# Designing a minibinder against TssE

This site poses a problem of mixed chemistry: a binder must cover exposed hydrophobic side chains while accommodating the charged groups beside them. The target is TssE, a baseplate subunit of the type VI secretion system, from Fibrobacterota. Every structure and outcome here is computed, and none has been checked by experiment.

Target sequence: MNQGLFESITGQFLDQTSIEGVPAGKRRILSIMDHLNRLFNTREGSLPHLKNYGLPDISEIYRKMPHGIEELQNAVKKTIEKYEPRLHKIKVIPQDTDPNEFRLVFILSGELRDGGLVRFQTTFSSQGKSSIAPWKKPE

Starting binder, 94 residues: SNHIDKKRKDVMSDPKDRREVYLIFLMFKGLDEKDDQNKLLDIMRNKIVEPYREKGGDKNDYKTAMDLIKKLRKGEYTDKELEILGVLLVVFHN

In silico complex, binder last:
């Protein structure tokens, strides 16, 4: 099956932006994932002592479609940069999903301070829930 | 020109093509760093634009795409110009 245009461009970009380094330990990756999961499921403004922690209301993002996708993309990048110091050079890359699904999917690519590369797939549902898993390159 | 407008209309009328244009738009907009932007633009040029021309693709469409890539490298572009580049990439790939 021929690769679609966007998949072809995205795949080559991810391959060319890889940085060689010592692979991060599984425990560290799981710790980062756990924090990102908490970060993405916290509504900005809900914590009195950390008013900027979290994301905007995802339901509002869905009401602004398609423009809401860019807003969410920017918000995800900014909140990671501010509140997850173990990750640097954050890239938030949209993923082409089944048009019959009501979810937004991004590939998060970031660098650890020791130069290791981590990549996650994140999903933001219309119900406001988010999930995160290690990203696996499609074959 | 009306030629580009016709191509835009045709591409954006197909849901699959429209979605690819928008995904390309979002991918570029999601990159802050000039080096990442230039890497993405180089991929677009080398993988899509240049092969189109080498296979006998339209010279004017090729020049338009290359001019748009130049504008994007300078950071002096409009959202519509980025969209038109995505439209041309879909045309060249299809």
């Amino acid at each position: 099956m021929n690769q679609g245009l966007f998949e072809s461009i995205t795949g080559q970009f991810l391959d060319q932006t890889s940085i060689e380094g010592v692979p991060a330990g599984k425990r560290r990756i799981l710790s980062i994932m756990d924090h990102l999961n908490r970060l993405f499921n916290t509504r900005e403004g809900s914590l009195p002592h950390l008013k900027n922690y979290g994301l905007p209301d995802i339901s509002e993002i869905y009401r602004k479609m398609p423009h809401g996708i860019e807003e969410l993309q920017n918000a995800v990048k900014k909140t990671i940069e501010k509140y997850e110091p173990r990750l640097h050079k954050i890239k938030v890359i949209p993923q082409d999903t089944d048009p019959n699904e009501f979810r937004l999917v991004f590939i998060l690519s970031g660098e650890l301070r020791d130069g290791g590369l981590v990549r996650f797939q994140t999903t933001f549902s219309s119900q406001g829930k988010s999930s995160i898993a290690p990203w696996k390159k499609p074959e | 020109s009306n030629h580009i407008d016709k191509k835009r209309k045709d591409v954006m009328s197909d849901p699959k093509d429209r979605r690819e244009v928008y995904l390309i738009f979002l991918m570029f907009k999601g990159l802050d760093e000039k080096d990442d932007q230039n890497k993405l633009l180089d991929i677009m040029r080398n993988k899509i634009v240049e092969p189109y021309r080498e296979k006998g693709g339209d010279k004017n469409d090729y020049k338009t795409a290359m001019d748009l890539i130049k504008k994007l490298r300078k950071g002096e572009y409009t959202d519509k110009e980025l969209e038109i580049l995505g439209v041309l990439l879909v045309v060249f790939h299809n």

In the starting model, the binder's second and third helices lie against target L5, F6, I9, F13 and I69, with target K77, K91 and D96 nearby. All substitutions are in the binder, and each design is made from and compared with the running best, initially the starting sequence.

## I24→T/M27→I

Q: Is the I24→T/M27→I design worth pursuing for binding?

A: Not for binding, which is predicted to be about unchanged. In helix 2, I24 packs against target L5, whereas threonine only grazes it. Isoleucine at 27 keeps target F6 and T10 but loses methionine's reach to F13, I93 and P94. New packing by binder E20, L89 and H93 may compensate. The starting design remains the running best.

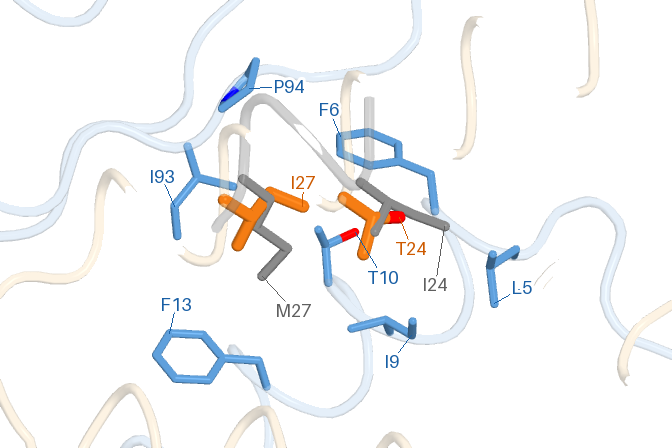
I24→T/M27→I near target L5, F6, T10 and F13, with old side chains gray, new ones orange and target residues blue. Dashes in these pictures mark polar contacts in a single prediction; only those that persist from model to model count as bonds in the text.

## E20→Q

Q: Suppose E20→Q were introduced into the binder. What would happen to its binding?

A: It would likely improve. E20, in helix 2, contacts target L5 but puts a negative charge close to target D96. Neutral glutamine hydrogen-bonds to D96 and to the backbone of target F6, so a repulsion appears to become an attraction. This design becomes the running best.

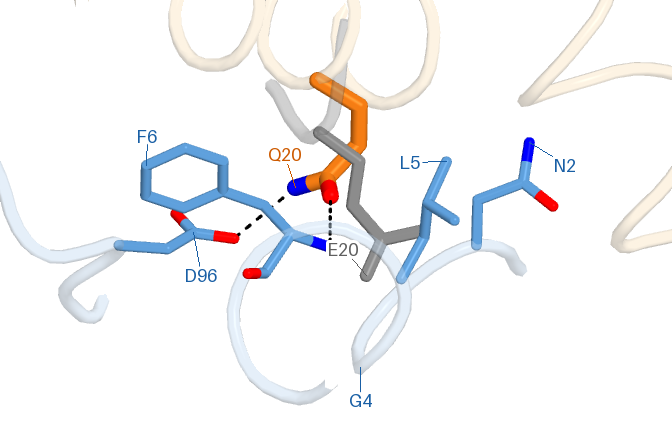
E20→Q with target L5, F6 and D96.

## D36→N/I43→F

Q: Does D36→N/I43→F hurt or help binding to the target?

A: It hurts badly in the prediction, which yields no reliable bound arrangement. In helix 3, D36 forms a salt bridge with target K91, and I43 nestles against target I9, Q12, F13 and Q16. Asparagine lacks the charge and phenylalanine may be too bulky, but their effects cannot be separated. Neither is kept.

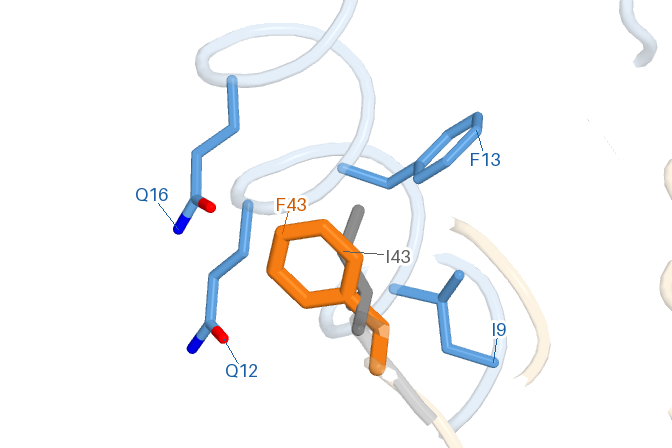
I43→F with target I9, Q12, F13 and Q16.

## L23→R/L31→F

Q: Does the L23→R/L31→F design merit pursuing?

A: No, it is predicted to bind far worse, and its position on the target is uncertain. L23 in helix 2 rests on target F6, P94 and D96, and loop residue L31 on target F13 and K91. Burying a charge beside F6 could be costly, as could crowding F13. Both are dropped.

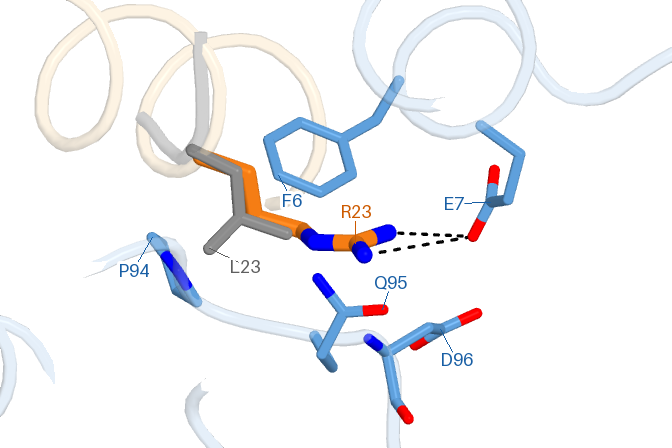
L23→R with target F6, P94 and D96.

## D17→Q/M44→F

Q: What would happen to binding if D17→Q/M44→F were introduced?

A: It would likely improve greatly. In helix 3, M44 just brushes target I9, while phenylalanine packs against it, plausibly filling a hydrophobic gap. Position 17 in helix 2 has no lasting target contact either way, though losing a negative charge could matter at a distance. Neither is tested alone, and both enter the running best.

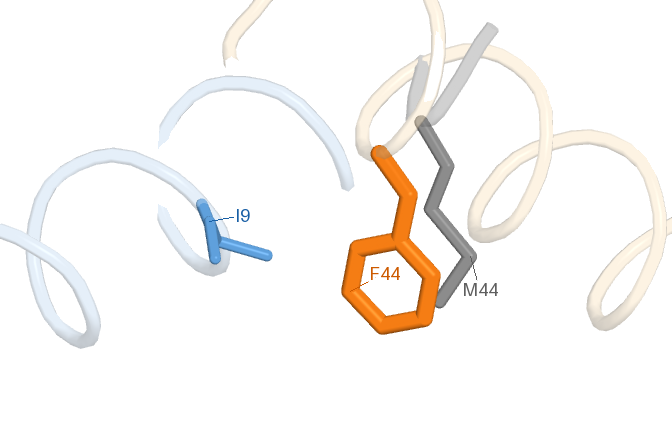
M44→F with target I9.

## N94→E

Q: Say whether N94→E hurts or helps the binder.

A: It hurts, with a large predicted loss of binding. Neither side chain at the binder's C-terminus holds a steady target contact. Elsewhere, binder Q20 loses its packing on target F6 while other contacts come and go. The added charge may matter, but the contacts do not explain so large a change. N94 stays.

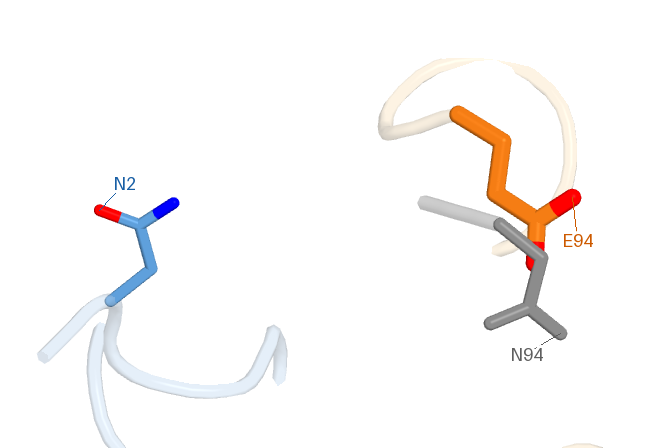
N94→E with target N2.

## L26→I/D32→Y

Q: Is L26→I/D32→Y worth pursuing for binding?

A: No, predicted binding is much weaker. Isoleucine in helix 2 keeps leucine's contacts with target I69, E70 and Q73 and adds P94. In the loop, tyrosine trades D32's salt bridge with target K77 for packing there and a hydrogen bond to target N74. The lost charge pair or isoleucine's poorer fit to a helix could be responsible. Neither is carried forward.

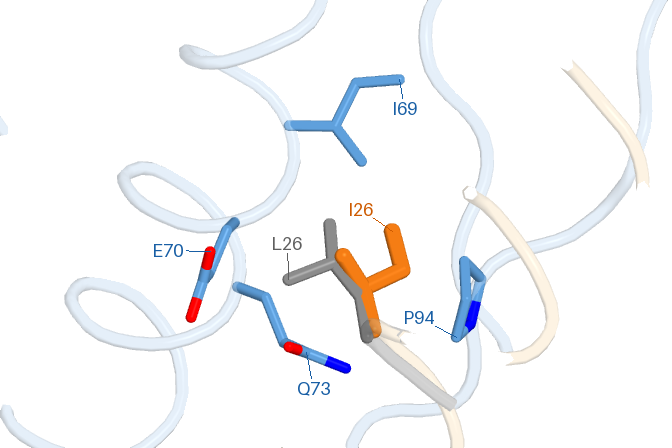
L26→I with target I69, E70, Q73 and P94.

## R19→M/I48→L

Q: Suppose the binder carried R19→M/I48→L. How would its binding change?

A: It would likely improve. In helix 2, R19 gives up a salt bridge with target D96 and a hydrogen bond to target T97, and methionine packs on target I69 instead. D96 still has a partner in binder K16. Position 48 in helix 3 contacts target L5 before and after. Better hydrophobic coverage may explain the gain, and the pair joins the running best.

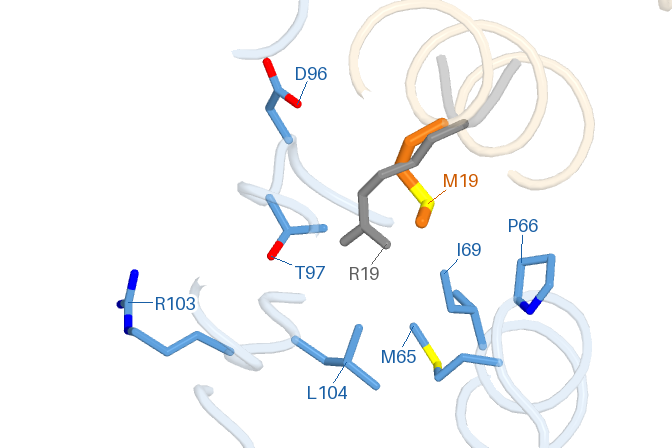
R19→M with target I69, D96 and T97.

## I24→M/K39→Q

Q: Does I24→M/K39→Q hurt or help?

A: Neither, as predicted binding is about the same. Position 24 packs on target F6 with either side chain. In helix 3, glutamine gives up K39's contacts with target F13 and its salt bridge with D15, and meets target Q16 and T17 instead. The exchange may roughly balance. The running best is unchanged.

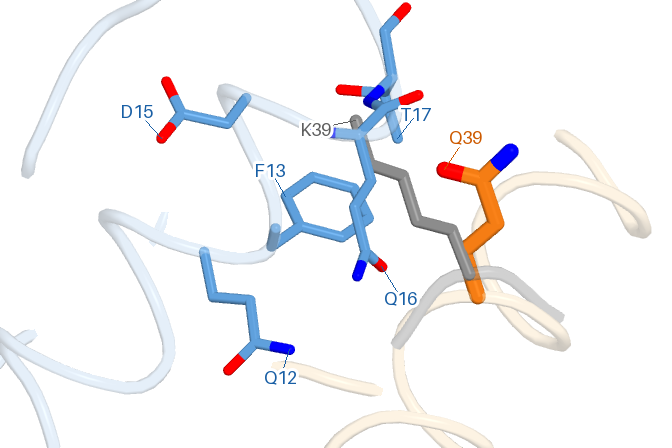
K39→Q with target F13, D15, Q16 and T17.

## L26→N

Q: Is the L26→N design worth taking further?

A: No, it is expected to bind worse. Asparagine keeps leucine's contacts with target I69, E70 and Q73, but binder Y22 and L23 lose I69, and binder Q20 loses its hydrogen bond to target D96. A polar amide probably supports this hydrophobic cluster less well. L26 stays.

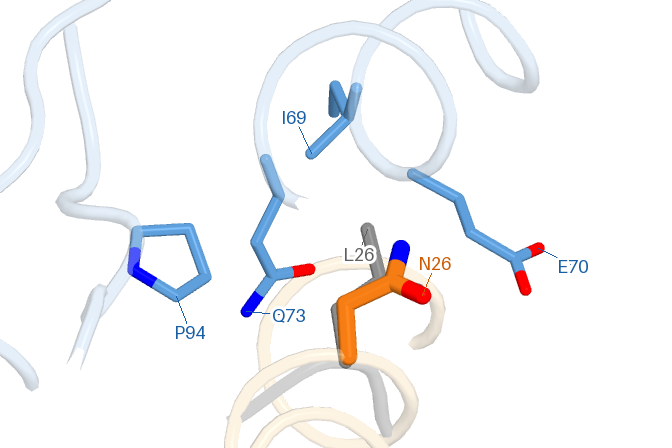
L26→N with target I69, E70 and Q73.

## D36→W

Q: If D36→W were introduced, what would happen to binding?

A: It would probably weaken sharply. Tryptophan still packs on target F13 and K91 and adds T17, but cannot form aspartate's salt bridge with K91. Binder D32 picks up that lysine, while binder Q20 loses its hydrogen bond to target D96. Added bulk seems a poor substitute for a well-placed charge, and D36 stays.

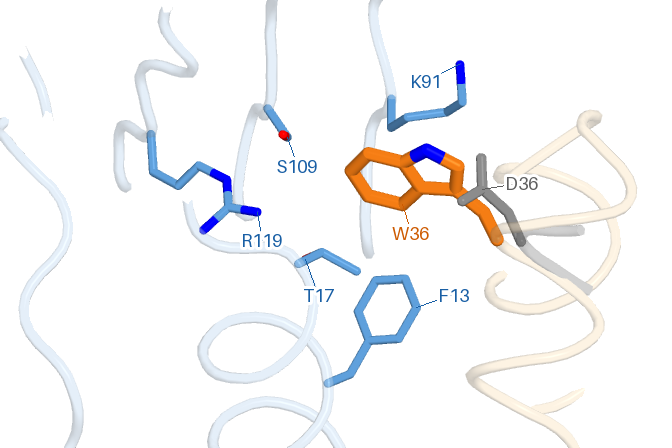
D36→W with target F13, T17 and K91.

## P15→D/M19→A

Q: Say whether P15→D/M19→A hurts or helps binding.

A: It is predicted to hurt. In helix 2, P15 skims target P99 and M19 packs on target I69, but neither replacement keeps a steady contact. Binder Q20 also loses its hydrogen bond to target D96. Alanine is probably too short to cover I69, although the aspartate may contribute. Both are dropped.

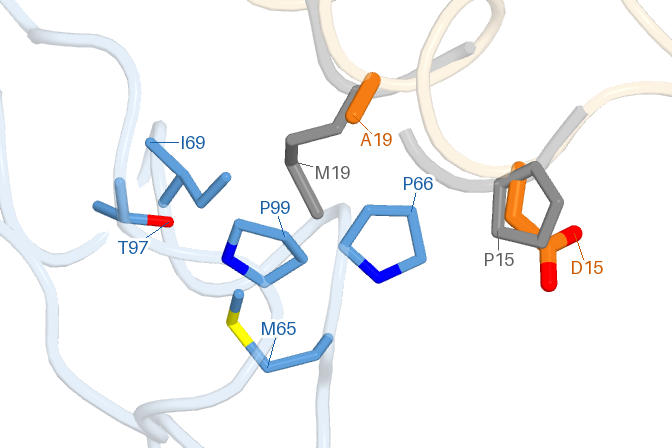
P15→D/M19→A with target I69 and P99.

## K47→T

Q: Is K47→T worth pursuing for binding?

A: Not for binding, where the prediction is essentially unchanged. In helix 3, lysine lies against target Q12 and threonine hydrogen-bonds to it, apparently an even trade. The running best keeps K47.

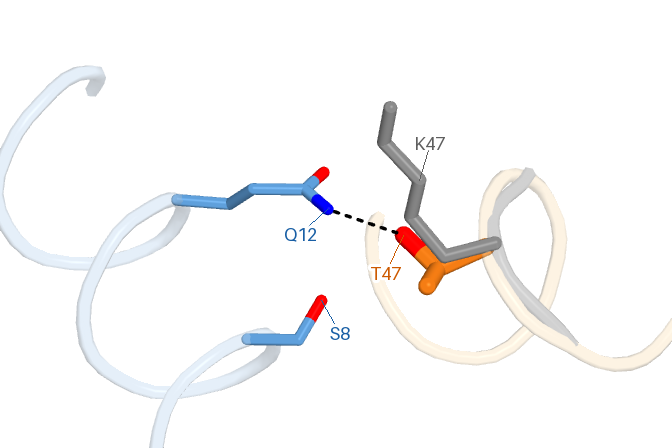
K47→T with target S8 and Q12.

## P15→R/D36→M

Q: Suppose P15→R/D36→M were introduced. What would binding do?

A: It would probably weaken a great deal. Arginine, like proline, only grazes target P99. Methionine keeps the packing on target F13 and K91 but loses the salt bridge, which passes to binder E33, and binder K39 leaves F13. This fits a need for aspartate at 36, though arginine's share is unknown. Neither is kept.

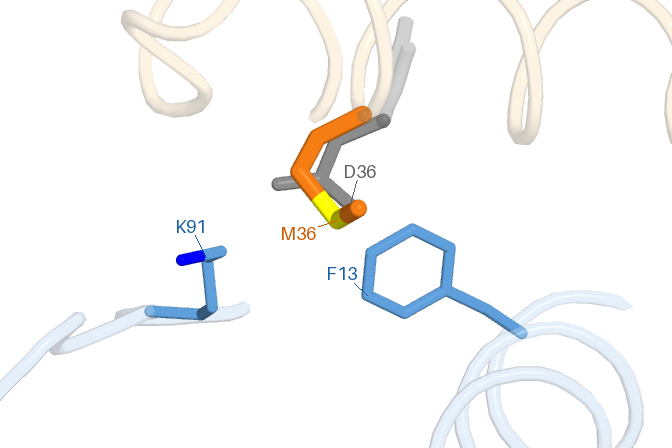
D36→M with target F13 and K91.

## Q20→V/K47→E

Q: Does Q20→V/K47→E hurt or help binding to the target?

A: It hurts greatly, by prediction. Valine packs on target L5, giving up glutamine's contact with target F6 and hydrogen bond to D96. Glutamate lies against target Q12 as lysine does. The lost hydrogen bond is a plausible cause, but the charge reversal may also count. Both are dropped.

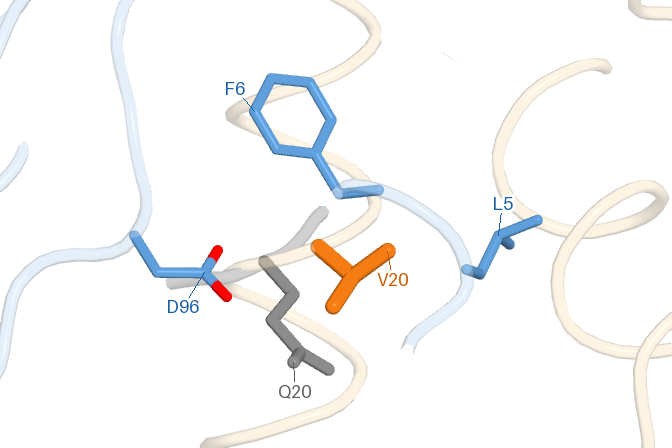
Q20→V with target L5, F6 and D96.

## I24→L/L26→Y

Q: Is the I24→L/L26→Y design one to pursue?

A: No, its modelled binding is far worse. Position 24 keeps its contact with target F6. Tyrosine retains L26's contacts and adds a hydrogen bond to target H67, yet binder M19, Y22 and L23 all lose target I69. The large ring may push its neighbours away from that residue. Neither substitution is adopted.

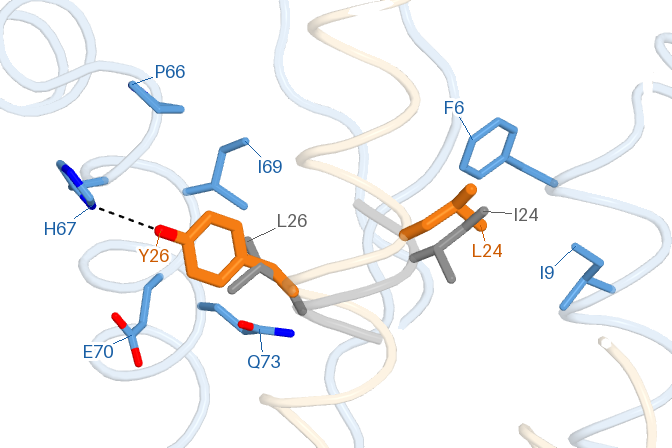
I24→L/L26→Y with target F6, H67, I69 and E70.

## Q20→L/L23→M

Q: How would binding respond if Q20→L/L23→M were introduced?

A: It would probably weaken severely. Leucine at 20 packs on target N2, L5 and F6 but cannot hydrogen-bond to D96. Methionine at 23 keeps target F6 and I69 while shifting from D96 to P94 and Q95. Both thus leave D96, which may outweigh the new packing. Neither is carried forward.

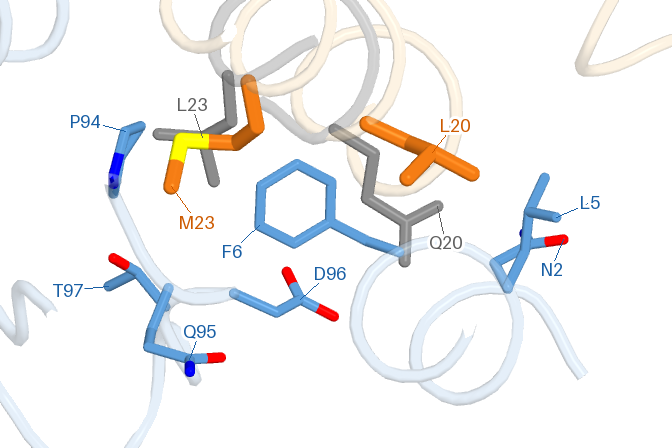
Q20→L/L23→M with target L5, F6, P94 and D96.

## K47→S

Q: Say whether K47→S hurts or helps.

A: Neither, with little change in predicted binding. Serine, like threonine, replaces lysine's packing with a hydrogen bond to target Q12. Binder K39 and L40 lose some contact with target F13 at no evident cost. The running best stands.

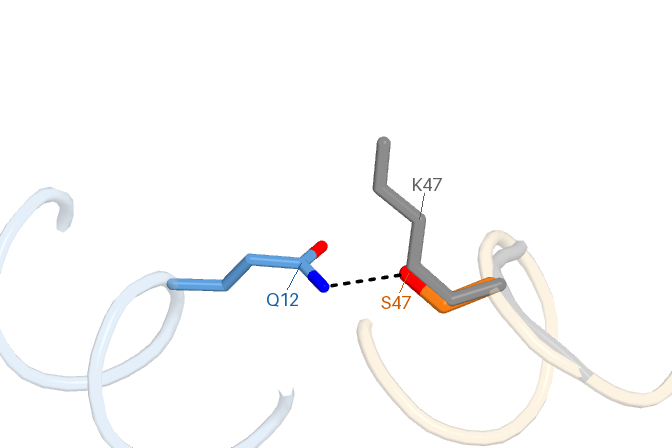
K47→S with target Q12.

## The overall best design

The best design carries D17→Q/R19→M/E20→Q/M44→F/I48→L. It is predicted to bind far better than the start, with a confidently modelled interface.

Final sequence: SNHIDKKRKDVMSDPKQRMQVYLIFLMFKGLDEKDDQNKLLDIFRNKLVEPYREKGGDKNDYKTAMDLIKKLRKGEYTDKELEILGVLLVVFHN

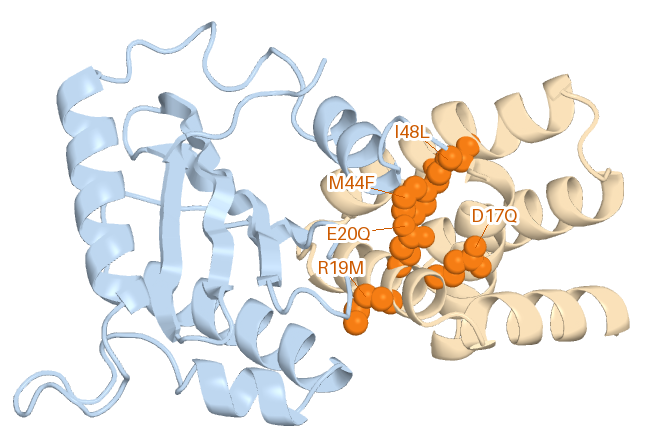
The whole final complex, with the target pale blue, the binder pale orange and side chains that differ from the start as orange spheres.

## What this target wants

The predictions favor hydrophobic coverage with well-placed polar partners. Binder M19, Y22, L23 and L26 surround target I69, and leucine at 26 fares better than asparagine. Binder L23, I24 and M27 cover target F6, while M27, I43 and F44 cover I9. Binder L31, L40 and I43 meet target F13, and L48 and H93 meet L5. Support for M19, F44 and L48 comes only from paired substitutions.

Among polar positions, the models favor glutamine at binder 20, where it can hydrogen-bond to target D96, and aspartate at 36, opposite target K91. Binder D32 also seems worth keeping opposite target K77, though it is never changed alone. Binder position 47 accepts lysine, threonine or serine, and positions 24, 27 and 39 tolerate some change in pairs.

The predictions argue against glutamate at binder 20 or 94 and against losing the charge at 36. More tentatively, they disfavor purely hydrophobic side chains at 20, arginine at 23 and a bulky ring at 26. New contacts bring no predicted benefit in these designs when they come at the expense of the partners of target D96, K91 or I69.